Student: What is the target, and where does the binder sit on it?

Tutor: It is an N-acetyltransferase domain-containing protein from Oscillatoriales. The site combines loops, part of a strand and neighbouring helical surface. All structures and outcomes here are computed, so experiments could tell a different story about binding.

Student: The target sequence is: MLAIRREAVDIVCPLIRGDYLFNPIEVTIKSPKSYRKAVYRIAQFFRREFDYDFAQYGYEGEENDPDCVAFLWIHPEAGARGKEFQVPCIGACCFRLRQSGYALQWIWIHPYFRRQGLLSEAWTKFRDRFGEFDVDRPLSDAMKAFLNKQSVGARHD

The starting design, a 66-residue minibinder, is: NDEIVLNEFRSPNLKVVVAETKDGIKATIVFKEDKLSDFEREQLELAKRRAKERGITNVTIKDLSQ

Modelled complex:
């Protein structure tokens, strides 16, 4: 309990404003600069949690990472009734285009929101958007378990 | 070029774009009714409901299968 509180208390989620119909939000060069900055801040949470030297996402609107299509999770309960207001961003991921197709490069979801089906819900959208894609980078135990369930549930040839 | 895309969903038979324009928020929903998967149909209805809930009045909905 205490360790969970300390971890969560140390994480300050970025805030964004806007209207949206889908969560997570696809973030590209056409997105508001504040959305790209939110993804960058969450990439820093990923870097810190997995002890990498630098964030795997561009941090400026003019020089963002053009090979990445990012997704930004807002708070699941936010914006359900609102028009325009600031909402906390509780996760993000980045798909990087490579010669063999897209790969999921990294994903981070705030600890309080893990195991609530956010990734499962998005996975169908990712498959529709990118087709078959690889999964890169270090896999948490939760991600390993998730991918194993997807492989078993999707085994059909 | 001067549109800011706030939210987007793309699939083989459904595309939804929410953009900020000089005249306010615009939602564009384009789909192929006769080819929608069950998942895509669910997302289409979700998009329509949420556009209404958020008060987006500039909504274009077009069925390309007609």
């Amino acid at each position: 309990m205490l360790a969970i509180r300390r971890e969560a208390v140390d994480i300050v989620c970025p805030l964004i404003r806007g209207d949206y119909l889908f969560n997570p939000i696809e973030v590209t060069i056409k997105s508001p600069k504040s959305y790209r900055k939110a993804v960058y801040r969450i990439a820093q949470f990923f870097r810190r949690e997995f002890d990498y030297d630098f964030a795997q996402y561009g941090y400026e609107g003019e020089e963002n990472d053009p090979d990445c299509v990012a997704f930004l999770w807002i708070h699941p309960e936010a914006g359900a009734r609102g028009k325009e207001f600031q909402v906390p961003c509780i996760g993000a991921c980045c798909f990087r285009l490579r010669q063999s197709g897209y790969a999921l490069q990294w994903i981070w979801i705030h600890p309080y929101f893990r195991r609530q089906g956010l990734l499962s819900e998005a996975w169908t959208k990712f498959r529709d958007r990118f087709g078959e894609f690889d999964v890169d980078r270090p896999l948490s135990d939760a991600m390993k378990a998730f991918l194993n369930k997807q492989s078993v549930g999707a085994r059909h040839d | 070029n001067d549109e800011i895309v706030l939210n987007e969903f793309r699939s083989p038979n459904l595309k939804v774009v929410v953009a900020e324009t000089k005249d306010g928020i615009k939602a564009t929903i384009v789909f192929k009714e006769d080819k929608l998967s069950d998942f895509e149909r669910e997302q289409l209805e979700l998009a329509k409901r949420r556009a209404k809930e958020r008060g987006i009045t500039n909504v274009t909905i077009k069925d390309l299968s007609q």

The first mutant is V5L/I25T/G55D. Binder V5, on the first strand, touches target K30 and shares a backbone hydrogen bond with it. I25, on the third strand, meets target D19, while loop residue G55 has no lasting contact. How does it fare?

Tutor: It ranks lower, so the start remains the working design. No reliable binding arrangement emerges, and the effects of the three changes cannot be separated.

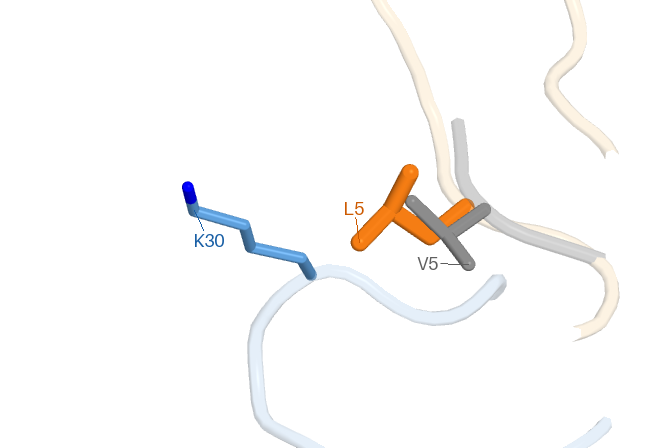
V5L beside target K30, with the old side chain gray, the new one orange and the target blue. In every panel, a dashed line is a polar contact in that particular model; the text counts only contacts that most of the models share.

Student: What about F9Y? Binder F9, on the first strand, rests against target F22 and K125.

Tutor: It ranks higher and becomes the working design. Y9 keeps both contacts and adds a hydrogen bond to target D128, which binder S11 and P12 now touch too, although I25 loosens from target D19. The hydroxyl probably helps by reaching the carboxylate without sacrificing the ring's packing.

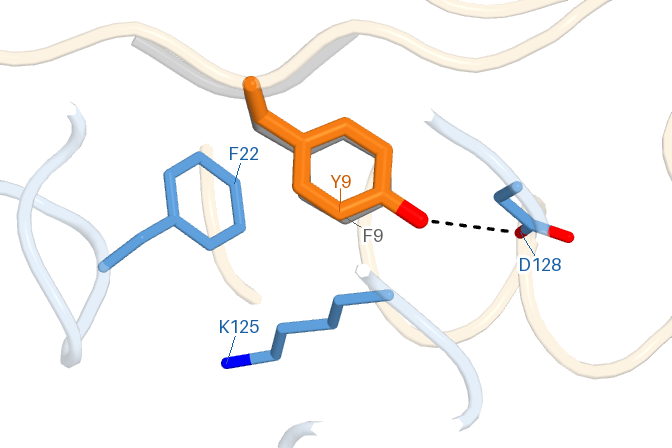
F9Y with target F22, K125 and D128.

Student: Y9F/R10Q/A51L removes the hydroxyl bonded to target D128. It also replaces R10, which forms a salt bridge with target E26 and lies against the similarly charged target R129, and helix residue A51, which grazes target L21.

Tutor: This mutant ranks lower. F9 retains its packing, Q10 keeps only the contact with target R129, and L51 reaches target L21. The lost hydrogen bond or salt bridge may outweigh the added nonpolar contact.

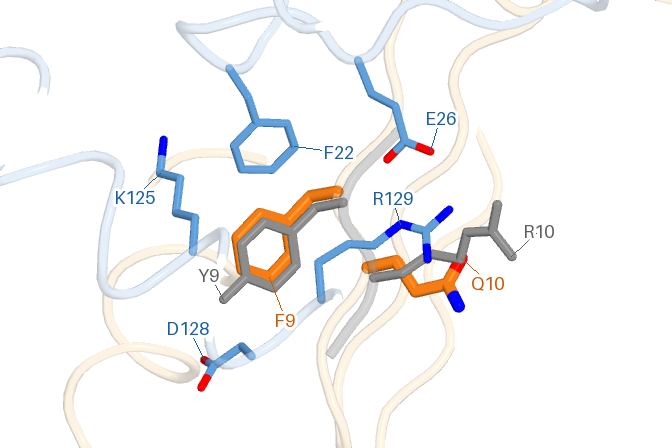
Y9F and R10Q with target F22, E26, K125, D128 and R129.

Student: And S11N alone? The serine sits on the binder's first strand, against target D128.

Tutor: That is predicted to be very damaging, leaving no convincing complex. Asparagine is also polar but larger, so space here may be tight.

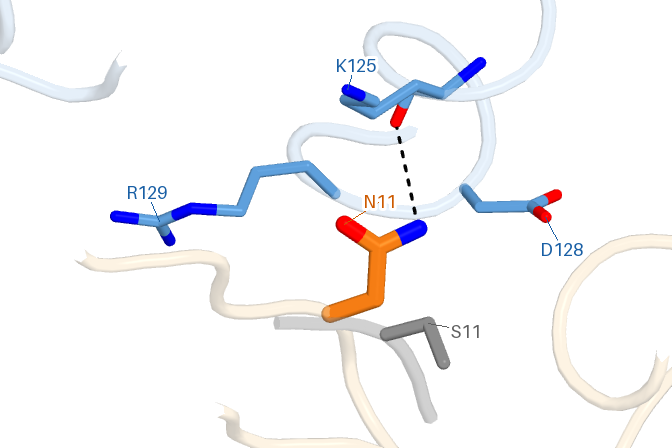
S11N with target K125, D128 and R129.

Student: V5F/P12E/E53K changes the valine paired with target K30, the loop proline on target D128, and a helix glutamate that skims target A80.

Tutor: It ranks far lower, and the binder's placement becomes uncertain. Glutamate beside target D128 could be repelled, or the loop could miss proline's rigidity, but neither idea is tested alone.

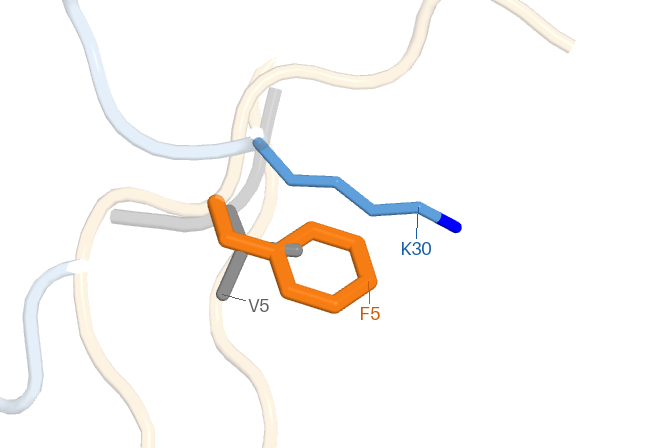
V5F beside target K30.

Student: How about Y9F/P12R/F39E? Y9 bonds to target D128, P12 touches it, and F39, on the binder's helix, leans on target T124 and K125.

Tutor: The set is predicted to be strongly damaging, with no dependable new contacts. It removes a hydrogen bond donor for target D128 and puts a negative charge nearby, plausibly a poor combination.

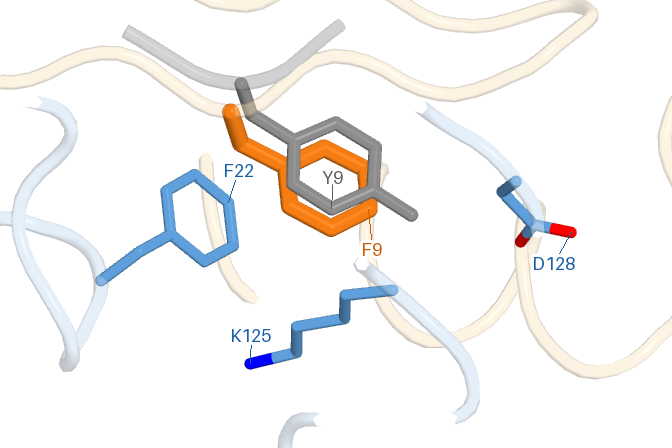
Y9F with target F22, K125 and D128.

Student: In I25Q/E53K/R54T, I25 and E53 only brush target D19 and A80, respectively. Helix residue R54 hydrogen-bonds to the backbone of target Y20.

Tutor: This ranks much lower and yields no settled interface. Threonine is probably too short to reach the backbone as arginine does, though the other changes may contribute.

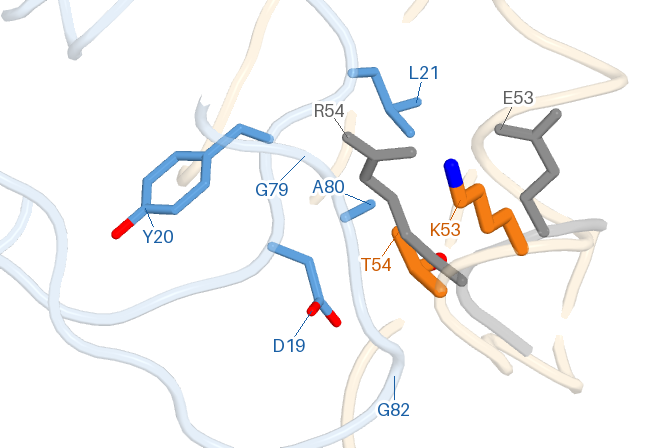
R54T and E53K with target D19, Y20, L21 and A80.

Student: What happens with I4A/S11W/L46H? I4, on the first strand, contacts target S31 and P32, S11 meets target D128, and helix residue L46 touches target F22.

Tutor: The predicted damage is large, and the binder finds no clear seat. Tryptophan may crowd position 11, as suspected for asparagine, while the other two changes could weaken nonpolar packing.

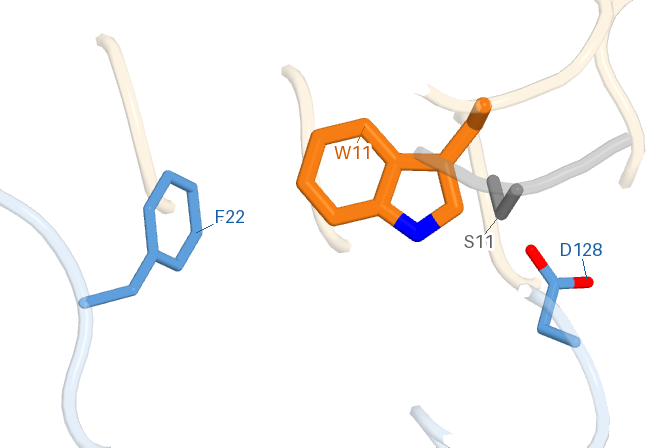
S11W with target F22 and D128.

Student: A47I enlarges a helix alanine that lies against target F22.

Tutor: It ranks far lower. There is no trustworthy structure to inspect, but a branched side chain may not fit where a methyl group lets the helix approach the target.

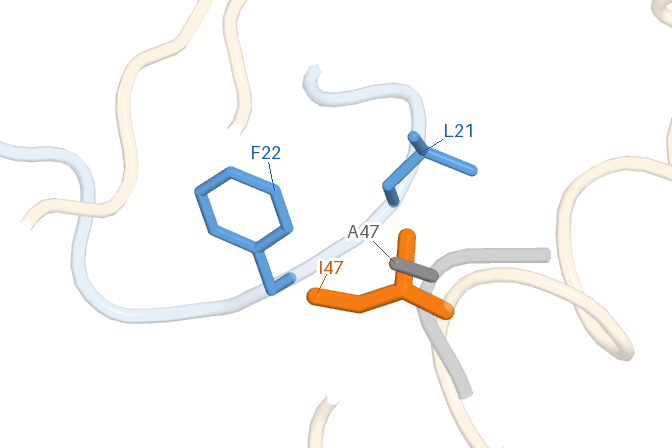
A47I with target L21 and F22.

Student: F39L swaps the ring lying on target T124 and K125 for a smaller hydrophobic group.

Tutor: This change is predicted to be severely damaging, and the docking becomes unreliable. Hydrophobicity alone seems insufficient here; leucine may lack the reach or flat surface to cover the target's helix.

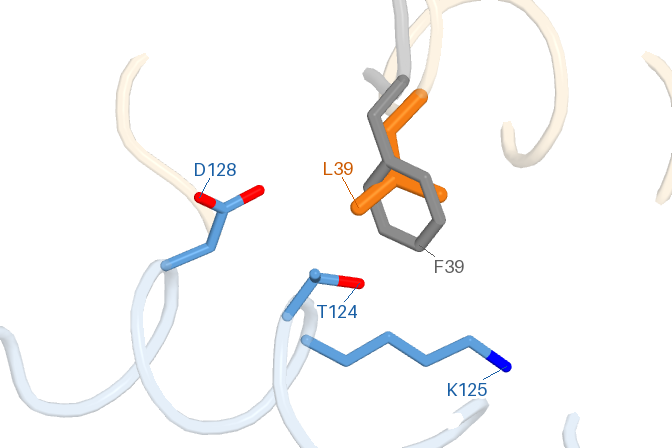
F39L with target T124, K125 and D128.

Student: Consider L6Y/Y9S/P12T. On the first strand, L6 touches target P32 and Y9 engages target F22, K125 and D128. P12 also meets that aspartate.

Tutor: The mutant ranks lower. Y6 spreads across target G18, D19, P32 and K83, and binder V18 and I25 pick up target D19. However, S9 keeps only target F22, and T12 hardly reaches target D128. The extra contacts apparently cannot repay the losses around position 9.

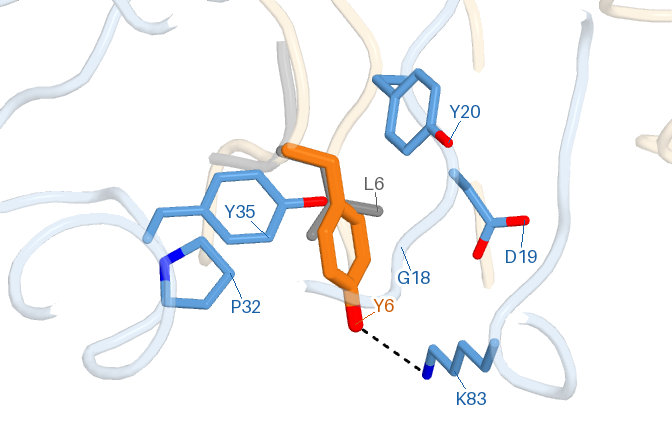
L6Y with target G18, D19, P32 and K83.

Student: R10Q/F39R/A51L replaces the arginine between target E26 and R129, the phenylalanine on target T124 and K125, and the alanine just within reach of target L21.

Tutor: It is predicted to be advantageous, and all three changes enter the working design. R39 keeps target T124 and forms a salt bridge with target D128, Q10 touches target R129 without repulsion, and L51 meets target L21. Y9 settles against target D128 while binder E40 and P12 lose their closeness to it, and Q43 loosens from target F22. Since R10Q/A51L ranks lower alongside Y9F, having both Y9 and R39 engage the aspartate probably makes the difference.

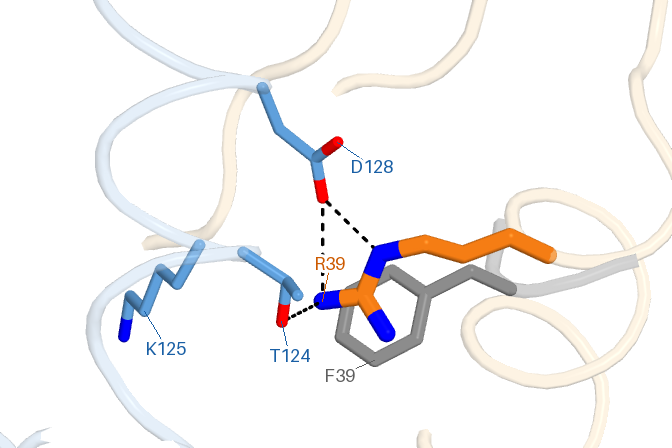
F39R with target T124, K125 and D128.

Student: What does Y9F do by itself now? Y9 contacts target F22, K125 and D128, hydrogen-bonding to the aspartate.

Tutor: It ranks lower. F9 holds target F22 and K125 but loses D128, although binder P12 regains contact there. Only the hydroxyl differs, which supports its hydrogen bond as tyrosine's advantage.

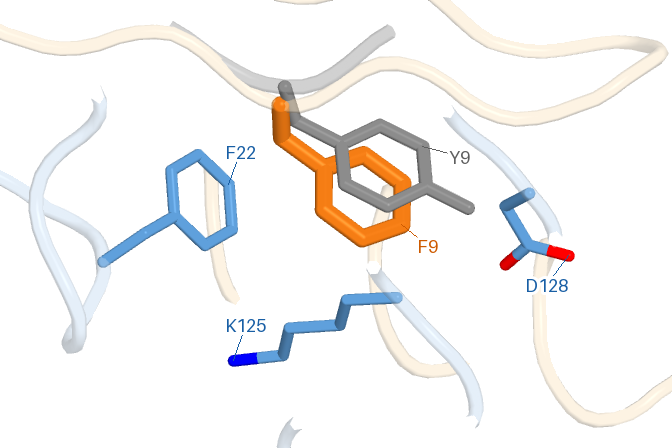
Y9F with target F22, K125 and D128.

Student: Y9E/P12T/R50V changes that same tyrosine, the proline now grazing target D128, and helix residue R50, which lies along target L21 and bonds to its backbone.

Tutor: That ranks far lower, without a credible bound arrangement. Glutamate would lose the ring and face an aspartate, and valine cannot supply arginine's side-chain hydrogen bond. Either could matter.

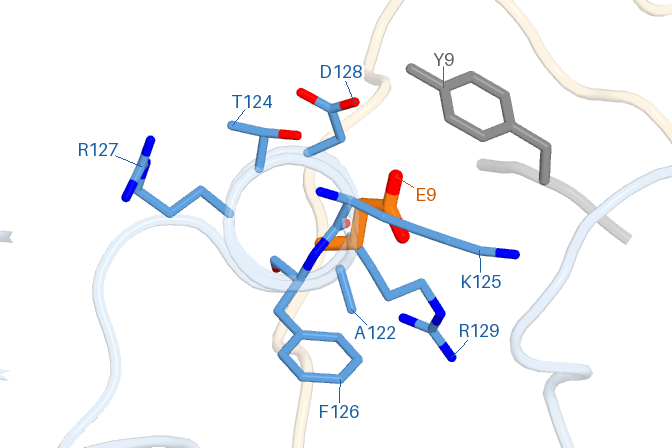
Y9E overlaid on the working design's pose, with target K125, D128 and R129.

Student: And I4T/N7H/R39H? I4 touches target S31 and P32. N7, on the first strand, nestles against target Y20, L21 and F22, bonding to the backbone of the latter two. R39 pairs with target D128.

Tutor: Heavy damage is predicted, and the interface is unresolved. Histidine may not reproduce asparagine's bonding geometry, and, being shorter than arginine and mostly neutral, it is unlikely to preserve the salt bridge.

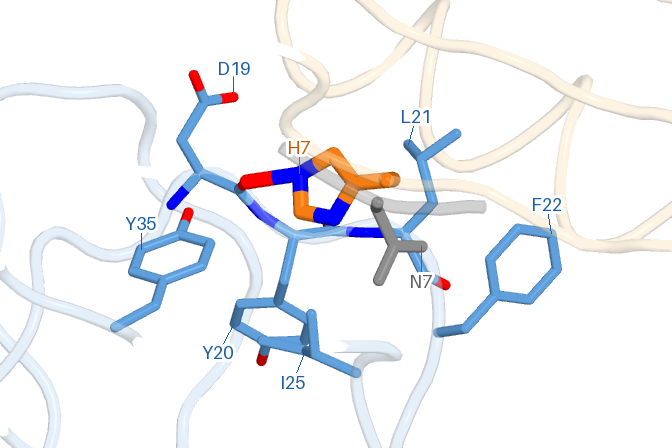
N7H with target Y20, L21 and F22.

Student: A47R puts a long, charged side chain where alanine now lightly touches target L21 and F22.

Tutor: It ranks much lower, with no well-defined complex. Both isoleucine and arginine fare badly as single changes despite their different chemistry, which points to size as the problem.

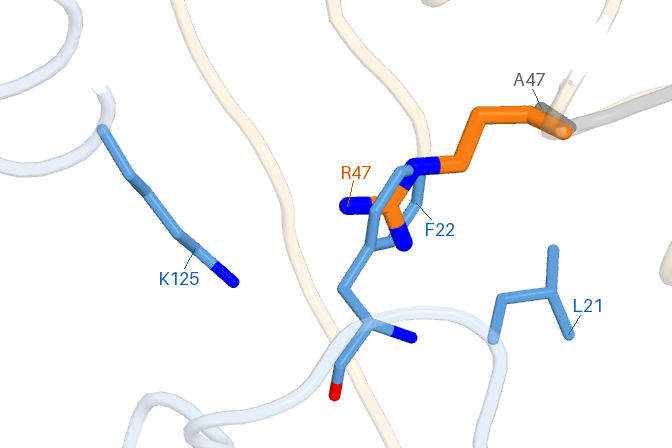
A47R overlaid on the working design's pose, with target L21, F22 and K125.

Student: Q10Y/A47F/K52W introduces three aromatics. Q10 rests on target R129, A47 is near target L21 and F22, and helix residue K52 has no persistent partner on the target.

Tutor: The combination is predicted to be highly damaging, and its contacts cannot be read reliably. Crowding at position 47 would fit the earlier mutants, but the other two changes are not cleared.

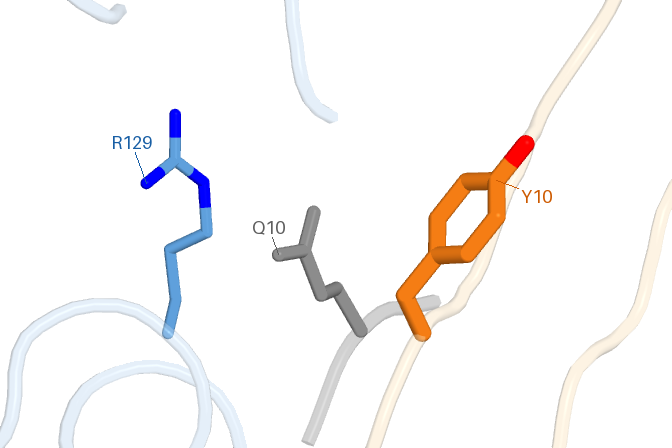
Q10Y beside target R129.

Student: What of E8Q/Q43M/R49K? E8, on the first strand, lies against target E26, another acid. On the helix, Q43 scarcely reaches target F22, and R49 makes no regular contact.

Tutor: It ranks higher and becomes the working design. Q8 still touches target E26, M43 presses against target F22, and K49 stays unengaged. Binder R54 gains a salt bridge with target D19, while I4 loses target S31 and N7 loses its bond to target L21. Relieved repulsion and better hydrophobic packing are both plausible reasons, though neither is isolated.

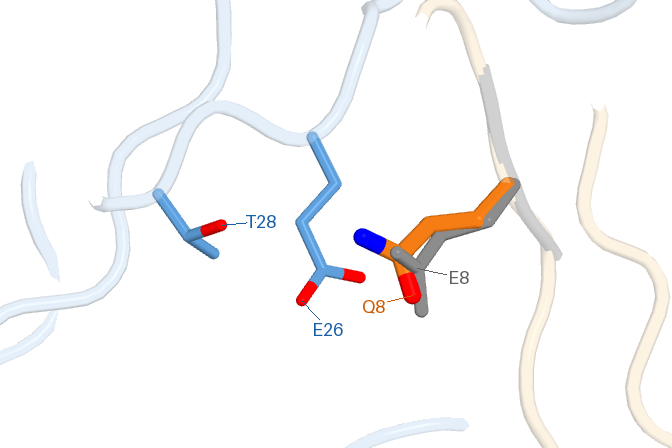
E8Q with target E26 and T28.

Student: S11E/I25H/R50H changes the serine on target D128, an isoleucine now skimming target K83, and the arginine bonded to the backbone of target L21.

Tutor: This ranks far lower, and no binding mode is assured. Glutamate could crowd and repel target D128, while histidine may fall short of the backbone that R50 reaches.

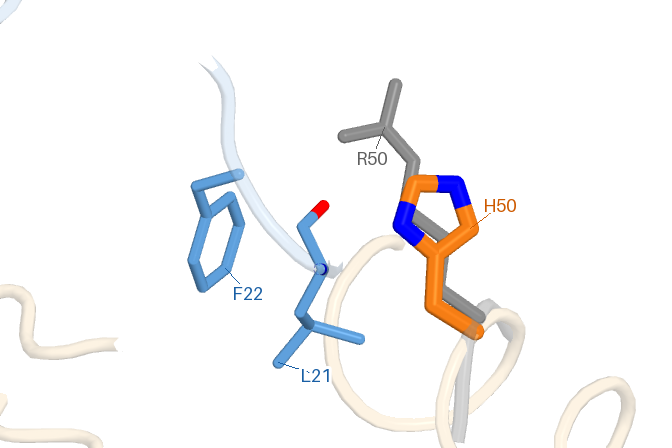
R50H overlaid on the working design's pose, with target L21 and F22.

Student: Which design comes out best overall?

Tutor: The one carrying E8Q/F9Y/R10Q/F39R/Q43M/R49K/A51L. It ranks far higher than the start, and its interface is predicted with confidence. Its sequence is: NDEIVLNQYQSPNLKVVVAETKDGIKATIVFKEDKLSDREREMLELAKKRLKERGITNVTIKDLSQ

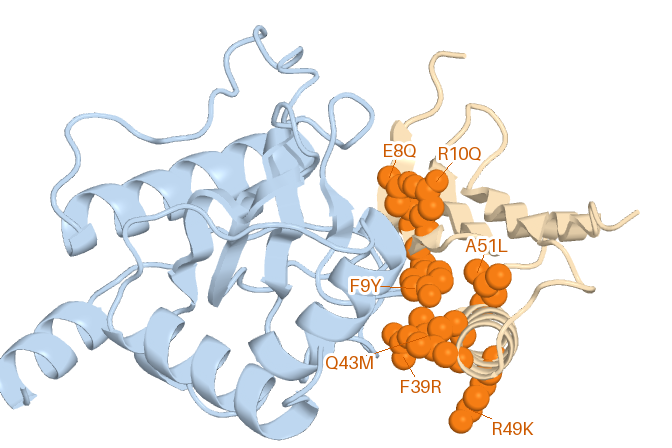
The final complex, with the target pale blue, the binder pale orange and side chains that differ from the start as orange spheres.

Student: So what does this target want from a binder?

Tutor: The predictions favor a first strand held by backbone hydrogen bonds, from V5 to target K30 and from Q10 to target R129, with N7 bonding to the backbone of target F22. Around target D128, they favor tyrosine at binder position 9, arginine at 39 and a small serine at 11. The tyrosine has the cleanest evidence.

Target L21 and F22 appear to suit nonpolar partners such as binder L51 and M43, with the long arginines R50 and R54 reaching the target loop's backbone. Neutral glutamines at 8 and 10 avoid like charges, although all these preferences rest on grouped changes.

The predictions argue against bulk at binder positions 47 and 11, leucine at 39 and losing the hydroxyl at 9. Less directly, they also discourage acids near target D128 and shorter side chains at binder positions 50 and 54.